Engineer: The target is a bacterial protein containing an N-acetyltransferase domain. Its sequence is MILRPLVPTDLDRICDHRERMFHEAGRDQAQLAEMTASFRIWLEPRLGDGRYFGWMAEQDGQSVGGIGLMVIDWPPHPSHPSDDRRGYVLNVYVEPEWRGQGIAKRLMAAADQAFAARGIDYAILHATAAGRPLYEKLGWSQTSEMAKRLT

The starting binder, a 74-residue minibinder, is MEEILEKYPPDLQALVRAALETVREGKEEGFSNEQIERALKGGFYVFEDVLDDDEREAVIKLIKELKARIYNIN

A model of the two together, with the target as the first chain:
């Protein structure tokens, strides 16, 4: 099993990983179909110019998982007081038949290294409730983010 | 549902709370029982390679117990 950087031809694979991740989180197919169509349009230029980057995990030339990374604009903050940006992790996915082999852990470690290489020392992600204890084992901690639906 | 916490040692309480929260959030979102079961299984098994053997065993037992409660199976 190897990790390689994402390339623009990974577009549909990344969309598939994101959709299946949310399906496994319990979301229904109608919501996901709408999201995926919009996400593909959003992703294509960002994957092409490197604003969306990350890693594909491969075994015998087949994708077995992946991780998406971004550097996002953020006002300077006590967590990064002289930096106007932070890391963002999304679309962490491992194919069901490949789970339990350390692939997700390797993807997350590769994400840390990619951010460090870019001078980013603070990153965020959004975990499901079920995923939160696992991210905590990897050194992530919950913050005070609050969400409200405005309609 | 807090009774489930009493069945597990303190070092597993974070896993138990995460599972209970998954069920509660699914109900608040209007998820069917099948959607809640999928969210429980998918949420833990995506990252199962960072669980140790005791934690994996505990998650399996917890999902079985919560499934029984969600479907009213005794």
């Amino acid at each position: 099993m190897i990790l390689r950087p994402l390339v623009p031809t990974d577009l549909d694979r990344i969309c598939d990983h994101r959709e299946r991740m949310f399906h496994e989180a319990g979301r229904d197919q109608a919501q996901l179909a709408e999201m995926t169509a919009s996400f593909r349009i959003w992703l294509e230029p960002r994957l092409g110019d490197g604003r969306y980057f990350g890693w594909m995990a491969e075994q015998d030339g087949q994708s077995v998982g992946g991780i998406g990374l971004m550097v996002i604009d953020w006002p300077p903050h006590p967590s990064h007081p002289s930096d106007d940006r932070r890391g963002y992790v999304l679309n962490v996915y491992v194919e069901p038949e490949w789970r339990g082999q350390g692939i997700a852990k390797r993807l997350m470690a590769a994400a840390d290294q990619a951010f460090a290489a870019r001078g980013i020392d603070y990153a965020i992600l959004h975990a499901t409730a079920a995923g939160r204890p696992l991210y905590e084992k990897l050194g992530w901690s919950q913050t005070s983010e609050m969400a409200k639906r405005l309609t | 549902m807090e009774e489930i916490l009493e069945k597990y040692p303190p070092d597993l309480q974070a896993l138990v709370r995460a599972a209970l929260e998954t069920v509660r959030e699914g109900k608040e979102e209007g998820f069917s029982n099948e959607q809640i079961e999928r969210a429980l299984k998918g949420g833990f098994y995506v990252f199962e390679d960072v669980l140790d053997d005791d934690e994996r065993e505990a998650v399996i037992k917890l999902i079985k117990e919560l499934k029984a409660r969600i479907y009213n199976i005794n």

Where does it sit?

Analyst: It spans the target's H23 to D28 stretch, the glycine-rich loop around G100 and G102, and a helical surface from A129 to L138. All the structures and binding effects here are computed, so they may be mistaken.

Engineer: Round one is A14E. Binder A14 only grazes target P133.

Analyst: The ranking is essentially unchanged. Glutamate merely brushes target R132 and P133, with no salt bridge, and the starting binder remains the working design.

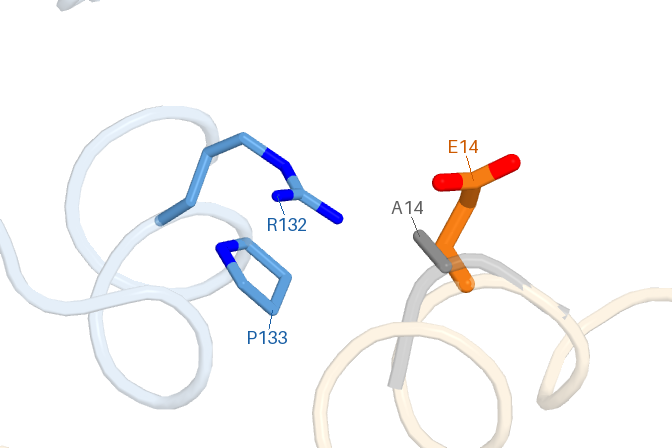
A14E near target R132 and P133, with the old side chain gray, the new one orange and target residues blue. Here and below, any dashes link polar atoms that lie close in one sampled model; the text goes by what most predictions agree on, which may be fewer bonds.

Engineer: What about V46M? That valine, in the binder's third helix, hardly reaches target E24, R99 and A104.

Analyst: It ranks higher and becomes the working design. Methionine settles against target Y93, V94 and R99, so its longer, flexible chain probably fills space that valine leaves empty.

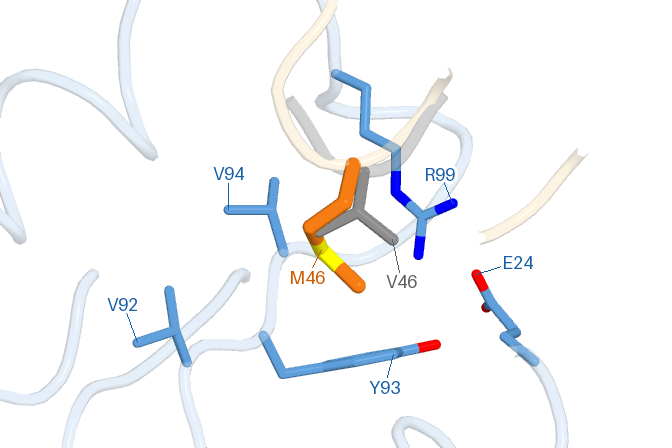
V46M with target E24, V92, Y93, V94 and R99.

Engineer: Next is D49E+L51F+R56I. D49 lies along the target's glycine-rich loop, hydrogen bonding to the G102 backbone. L51 touches target L134, and R56 has no lasting contact.

Analyst: The set ranks far lower. E49 still bonds to the loop, but F51 shifts to target K137, and binder F44 and M46 lose target A130 and Y93. The bulkier side chains may unsettle the fit.

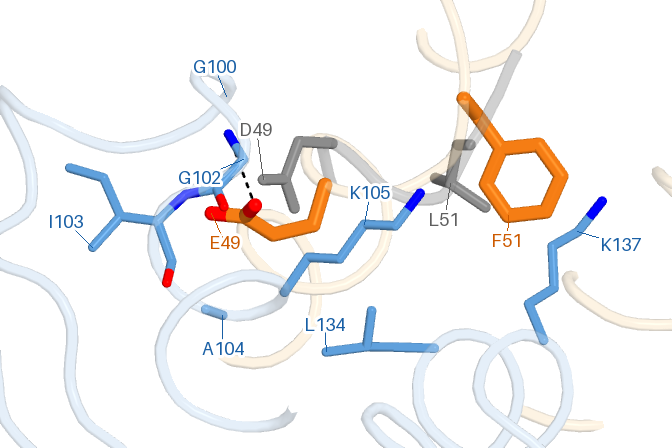
D49E+L51F with target G100, G102 to K105, L134 and K137.

Engineer: And L15V+F31R+R38Q? L15 rests on target P133 and F31 on G26, while R38 hydrogen bonds to target H23 and the R27 backbone.

Analyst: These are expected to hurt badly. Q38 touches target E24 but loses arginine's hydrogen bonds. R31 gains backbone bonds, yet brings a positive charge close to target R27. Either could contribute.

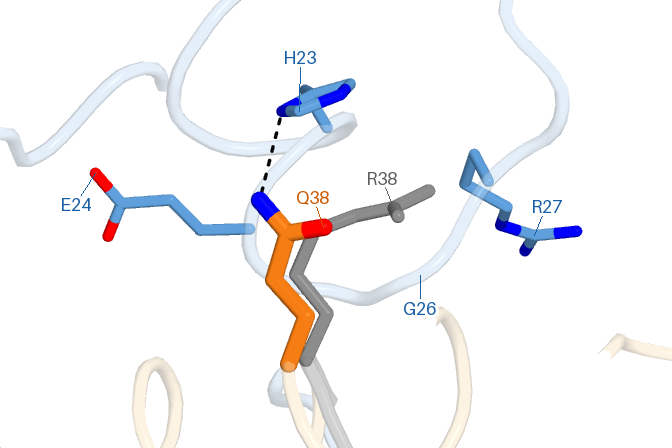
R38Q with target H23, E24, G26 and R27.

Engineer: How does F47W fare? F47 sits among target V92, A104, M108, L134, Y135 and L138.

Analyst: It ranks about level, so phenylalanine stays. Tryptophan meets the same residues, suggesting that this hydrophobic pocket accepts a larger ring without rewarding it.

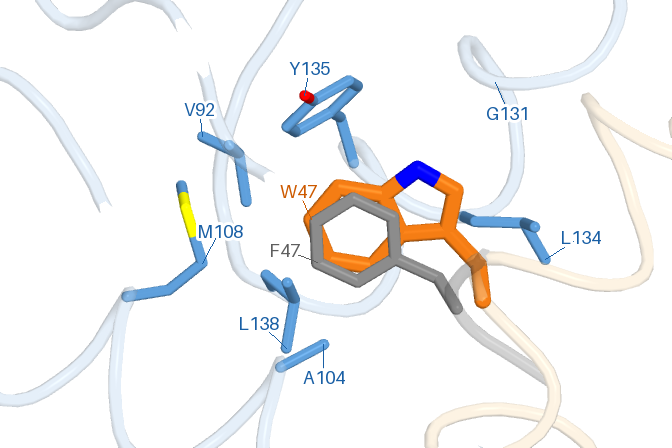
F47W with target V92, A104, M108, G131, L134, Y135 and L138.

Engineer: Take A18Q+F31Y. A18 lies against target P133, and F31 against target G26.

Analyst: The pair ranks much lower, and the binder cannot be placed reliably. Glutamine might crowd the proline, but there are no dependable contacts to confirm that.

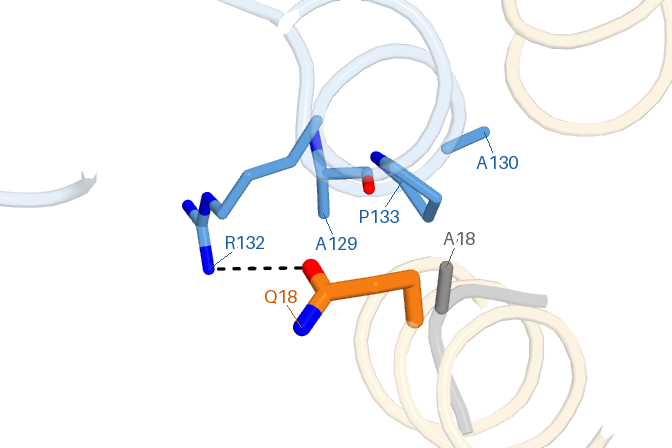
A18Q with target A129, A130, R132 and P133.

Engineer: What of A18N+E25D+R38Y? A18 meets target P133, binder E25 skims target A129, and R38 bonds to target H23 and R27.

Analyst: Again the ranking falls steeply, with the placement uncertain. Enlarging A18 and removing the arginine are both plausible causes.

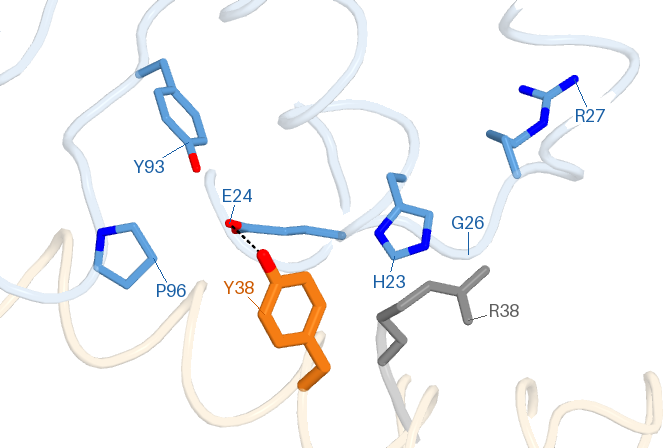
R38Y with target H23, E24, G26, R27, Y93 and P96.

Engineer: Now F44M, where the ring covers target A130 and L134.

Analyst: That is expected to hurt. Methionine keeps A130 but loses L134, and binder D49 parts from target K105. A broad ring seems to bridge this nonpolar patch better than a slender chain.

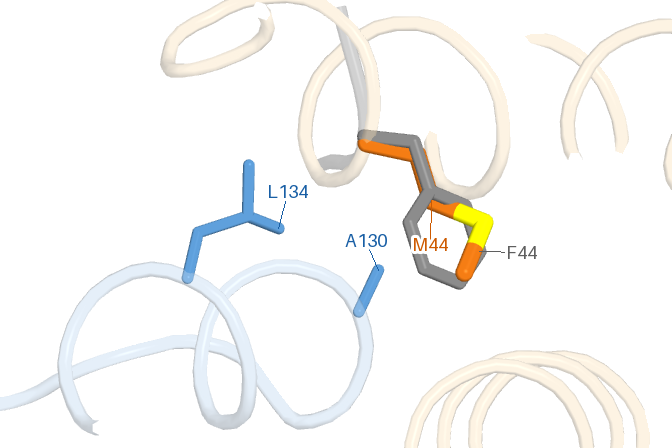
F44M with target A130 and L134.

Engineer: Consider A39R+M46Y. A39 touches target A25, and M46 lies against target Y93, V94 and R99.

Analyst: Together they rank far lower, and no trustworthy arrangement emerges. Arginine may be too large beside A25, or tyrosine too rigid for methionine's niche.

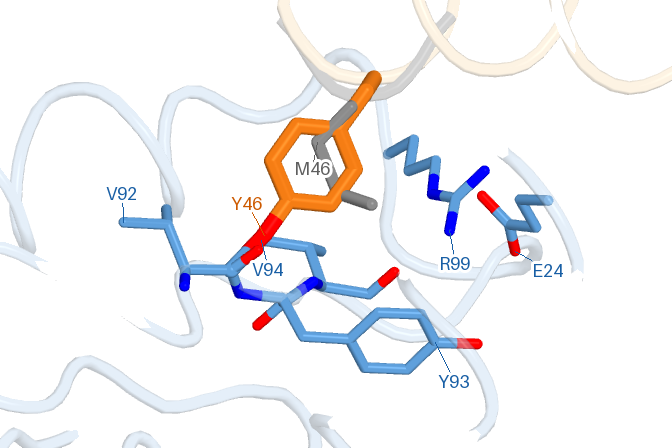
M46Y with target E24, V92, Y93, V94 and R99.

Engineer: And A39N+E48Q+D49N? A39 meets target A25, E48 touches target G100, and D49 bonds to the target's G102 backbone.

Analyst: They are expected to hurt substantially. Both asparagines hydrogen bond to target backbone, but binder R38 loses its bond to target R27. Two negative charges also disappear. Aspartate's may matter, since the loop leads into a helix start, where backbone NH groups favor anions.

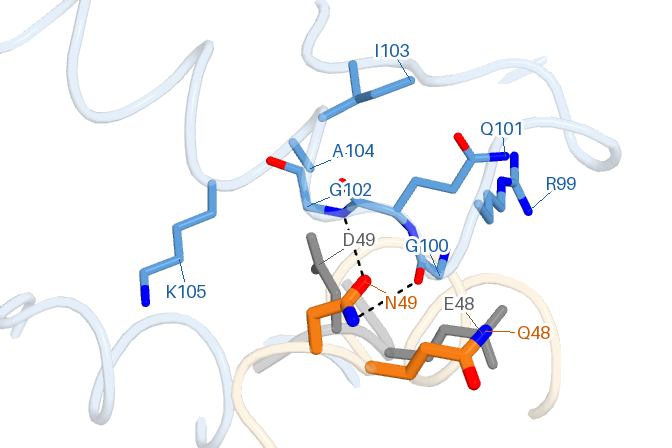
E48Q+D49N with target R99 through K105.

Engineer: Then comes E25W+E48Q+D49L. Binder E25 is just within reach of target A129, and E48 and D49 lie on the glycine-rich loop.

Analyst: This ranks much lower, with no dependable model of the complex. Leucine's side chain cannot accept hydrogen bonds from the loop, which is one possible reason.

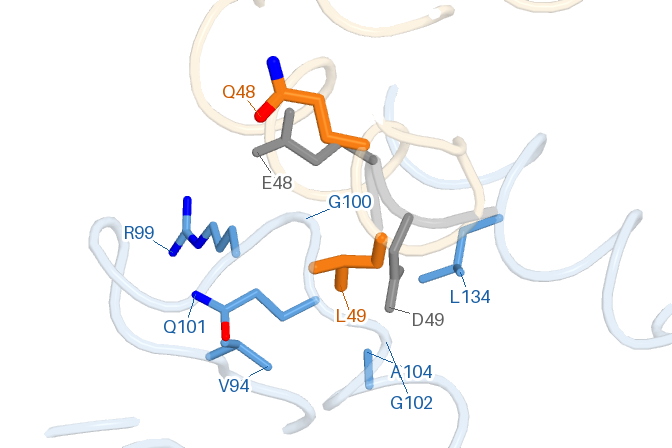
E48Q+D49L with target V94, R99 to G102, A104 and L134.

Engineer: How about L15T+F47H+V50H? L15 touches target P133, F47 fills the hydrophobic pocket, and V50 meets target K105, L134, K137 and L138.

Analyst: The ranking drops sharply. H47 loses target V92, A104, M108 and L138, H50 shifts toward P133, and T15 scarcely reaches that proline. More polar side chains probably suit this greasy surface poorly.

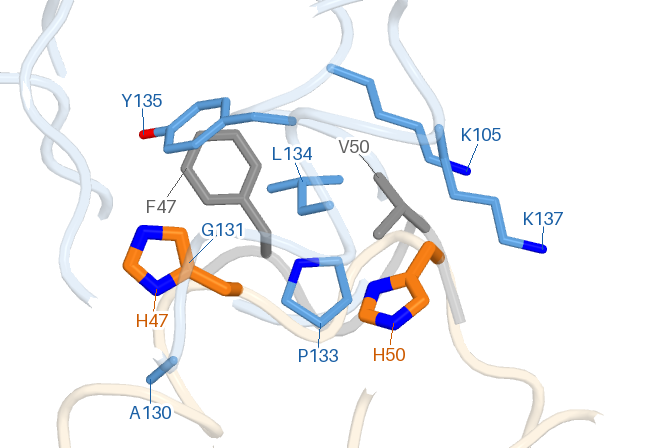
F47H+V50H with target K105, A130, G131, P133, L134, Y135 and K137.

Engineer: Next, Q35R+R38I+A39L. Q35 bonds to the target's G26 backbone, R38 to H23 and R27, and A39 touches A25.

Analyst: It ranks far below the working design. R35 and L39 preserve their predecessors' contacts, whereas I38 only leans on target E24. That points toward arginine's lost hydrogen bonds, without isolating them.

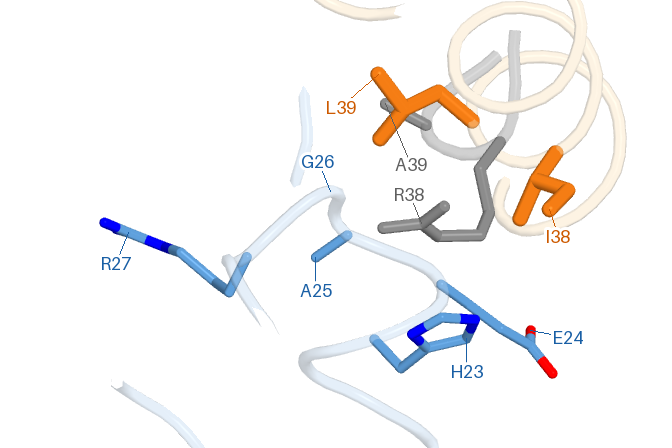
R38I+A39L with target H23 through R27.

Engineer: What happens with A39V+D49Y? Those positions meet target A25 and the glycine-rich loop, respectively.

Analyst: They are expected to hurt a great deal, and the binder's position becomes unclear. Both add bulk close to target backbone, where room may be short.

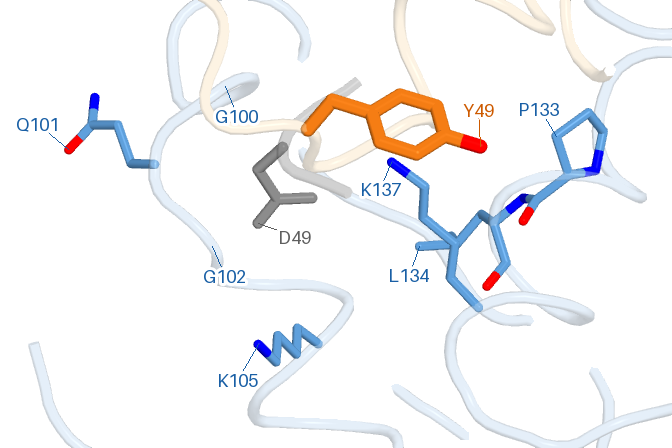
D49Y with target G100 to G102, K105, P133, L134 and K137.

Engineer: Now A14Y+E57R+Y71E. A14 grazes target P133, while E57 and Y71, in the binder's fourth helix, have no persistent target contact.

Analyst: This ranks higher, and all three enter the working design. Y14 lies against target P133 and K137 and hydrogen bonds to the lysine, though binder L15 leaves P133. R57 and E71 stay off the target. Tyrosine's reach is the likeliest explanation, but its effect is not separated from theirs.

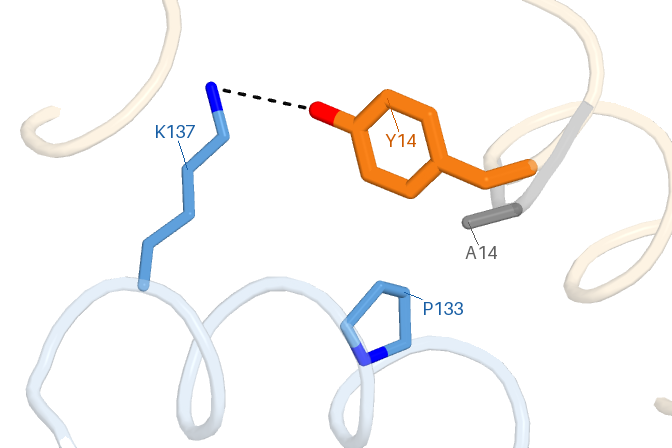
A14Y with target P133 and K137.

Engineer: And E48F+K64A? E48 touches target G100, and K64 makes no regular contact.

Analyst: The pair is expected to help, and both are carried forward. F48 only brushes target G100 and L134, and A64 stays clear, so their own contacts hardly explain the gain. Binder R56 now bonds to the G100 backbone, perhaps an indirect benefit.

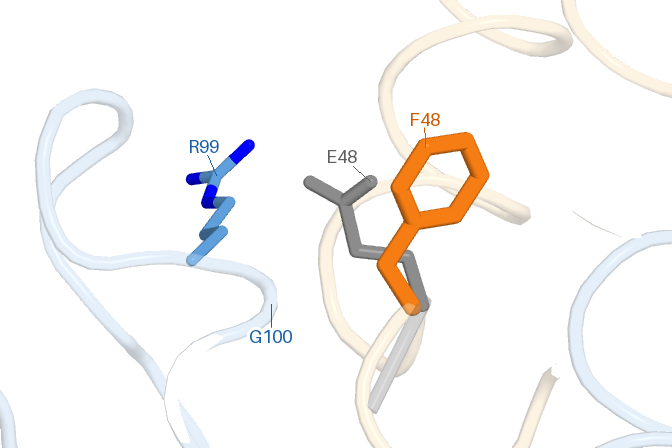
E48F with target R99 and G100.

Engineer: What about M46D+F48Y+E55M? M46 meets target Y93, V94 and R99, F48 skims G100 and L134, and E55 forms a salt bridge with target K137.

Analyst: The result ranks far lower, with no reliable placement. Aspartate puts a charge where methionine packs, and M55 cannot make the salt bridge. Either may be costly.

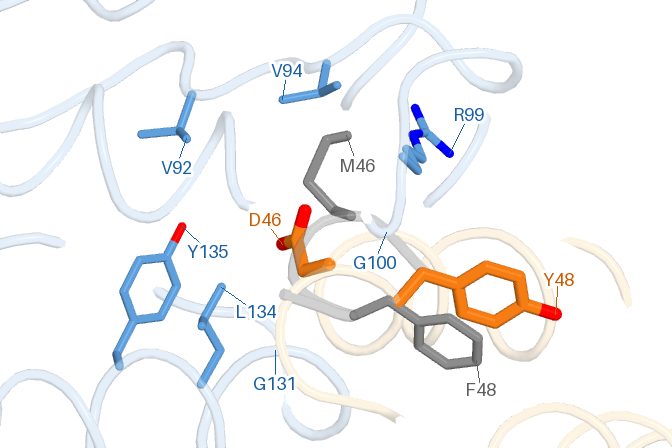
M46D+F48Y with target V92, V94, R99, G100, G131, L134 and Y135.

Engineer: Take R38Q+A39R+D49Y. R38 bonds to target H23 and R27, A39 touches A25, and D49 now bonds along the target backbone from G100 to K105.

Analyst: A large drop in rank follows, and the complex is too uncertain to interpret. Giving up both hydrogen-bonding anchors is a plausible cause.

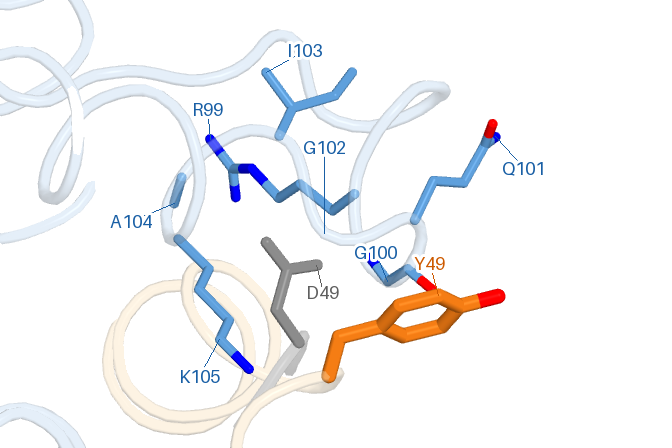
D49Y with target R99 through K105.

Engineer: Which design is best overall?

Analyst: The one carrying A14Y+V46M+E48F+E57R+K64A+Y71E, which ranks far higher than the start and has a confidently predicted interface. Its sequence is MEEILEKYPPDLQYLVRAALETVREGKEEGFSNEQIERALKGGFYMFFDVLDDDERRAVIKLIAELKARIENIN

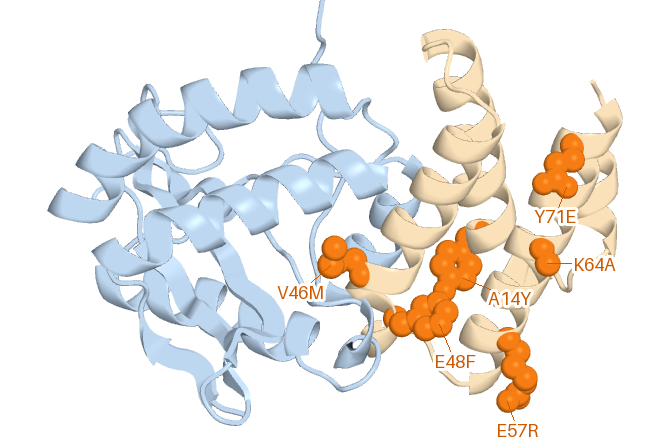
The final complex, with the target pale blue, the binder pale orange and side chains that differ from the start as orange spheres.

Engineer: So what does this target want from a binder?

Analyst: The predictions favor a hydrophobic center, mostly on the binder's third helix: phenylalanine or tryptophan at 47 in the pocket by target L134 and Y135, phenylalanine at 44 over A130 and L134, and methionine at 46 against Y93, V94 and R99. Those preferences come from single replacements.

The rest is inferred from contacts and combined replacements. Binder D49 grips the glycine-rich loop's backbone, R38 holds target H23 and R27, V50 extends the nonpolar center, and Y14 and E55 engage target K137. Phenylalanine at 48 belongs to a favored pair, though its role is unclear. The predictions favor keeping alanine at 18 and 39, and avoiding polar side chains in the hydrophobic center or the loss of R38 or D49.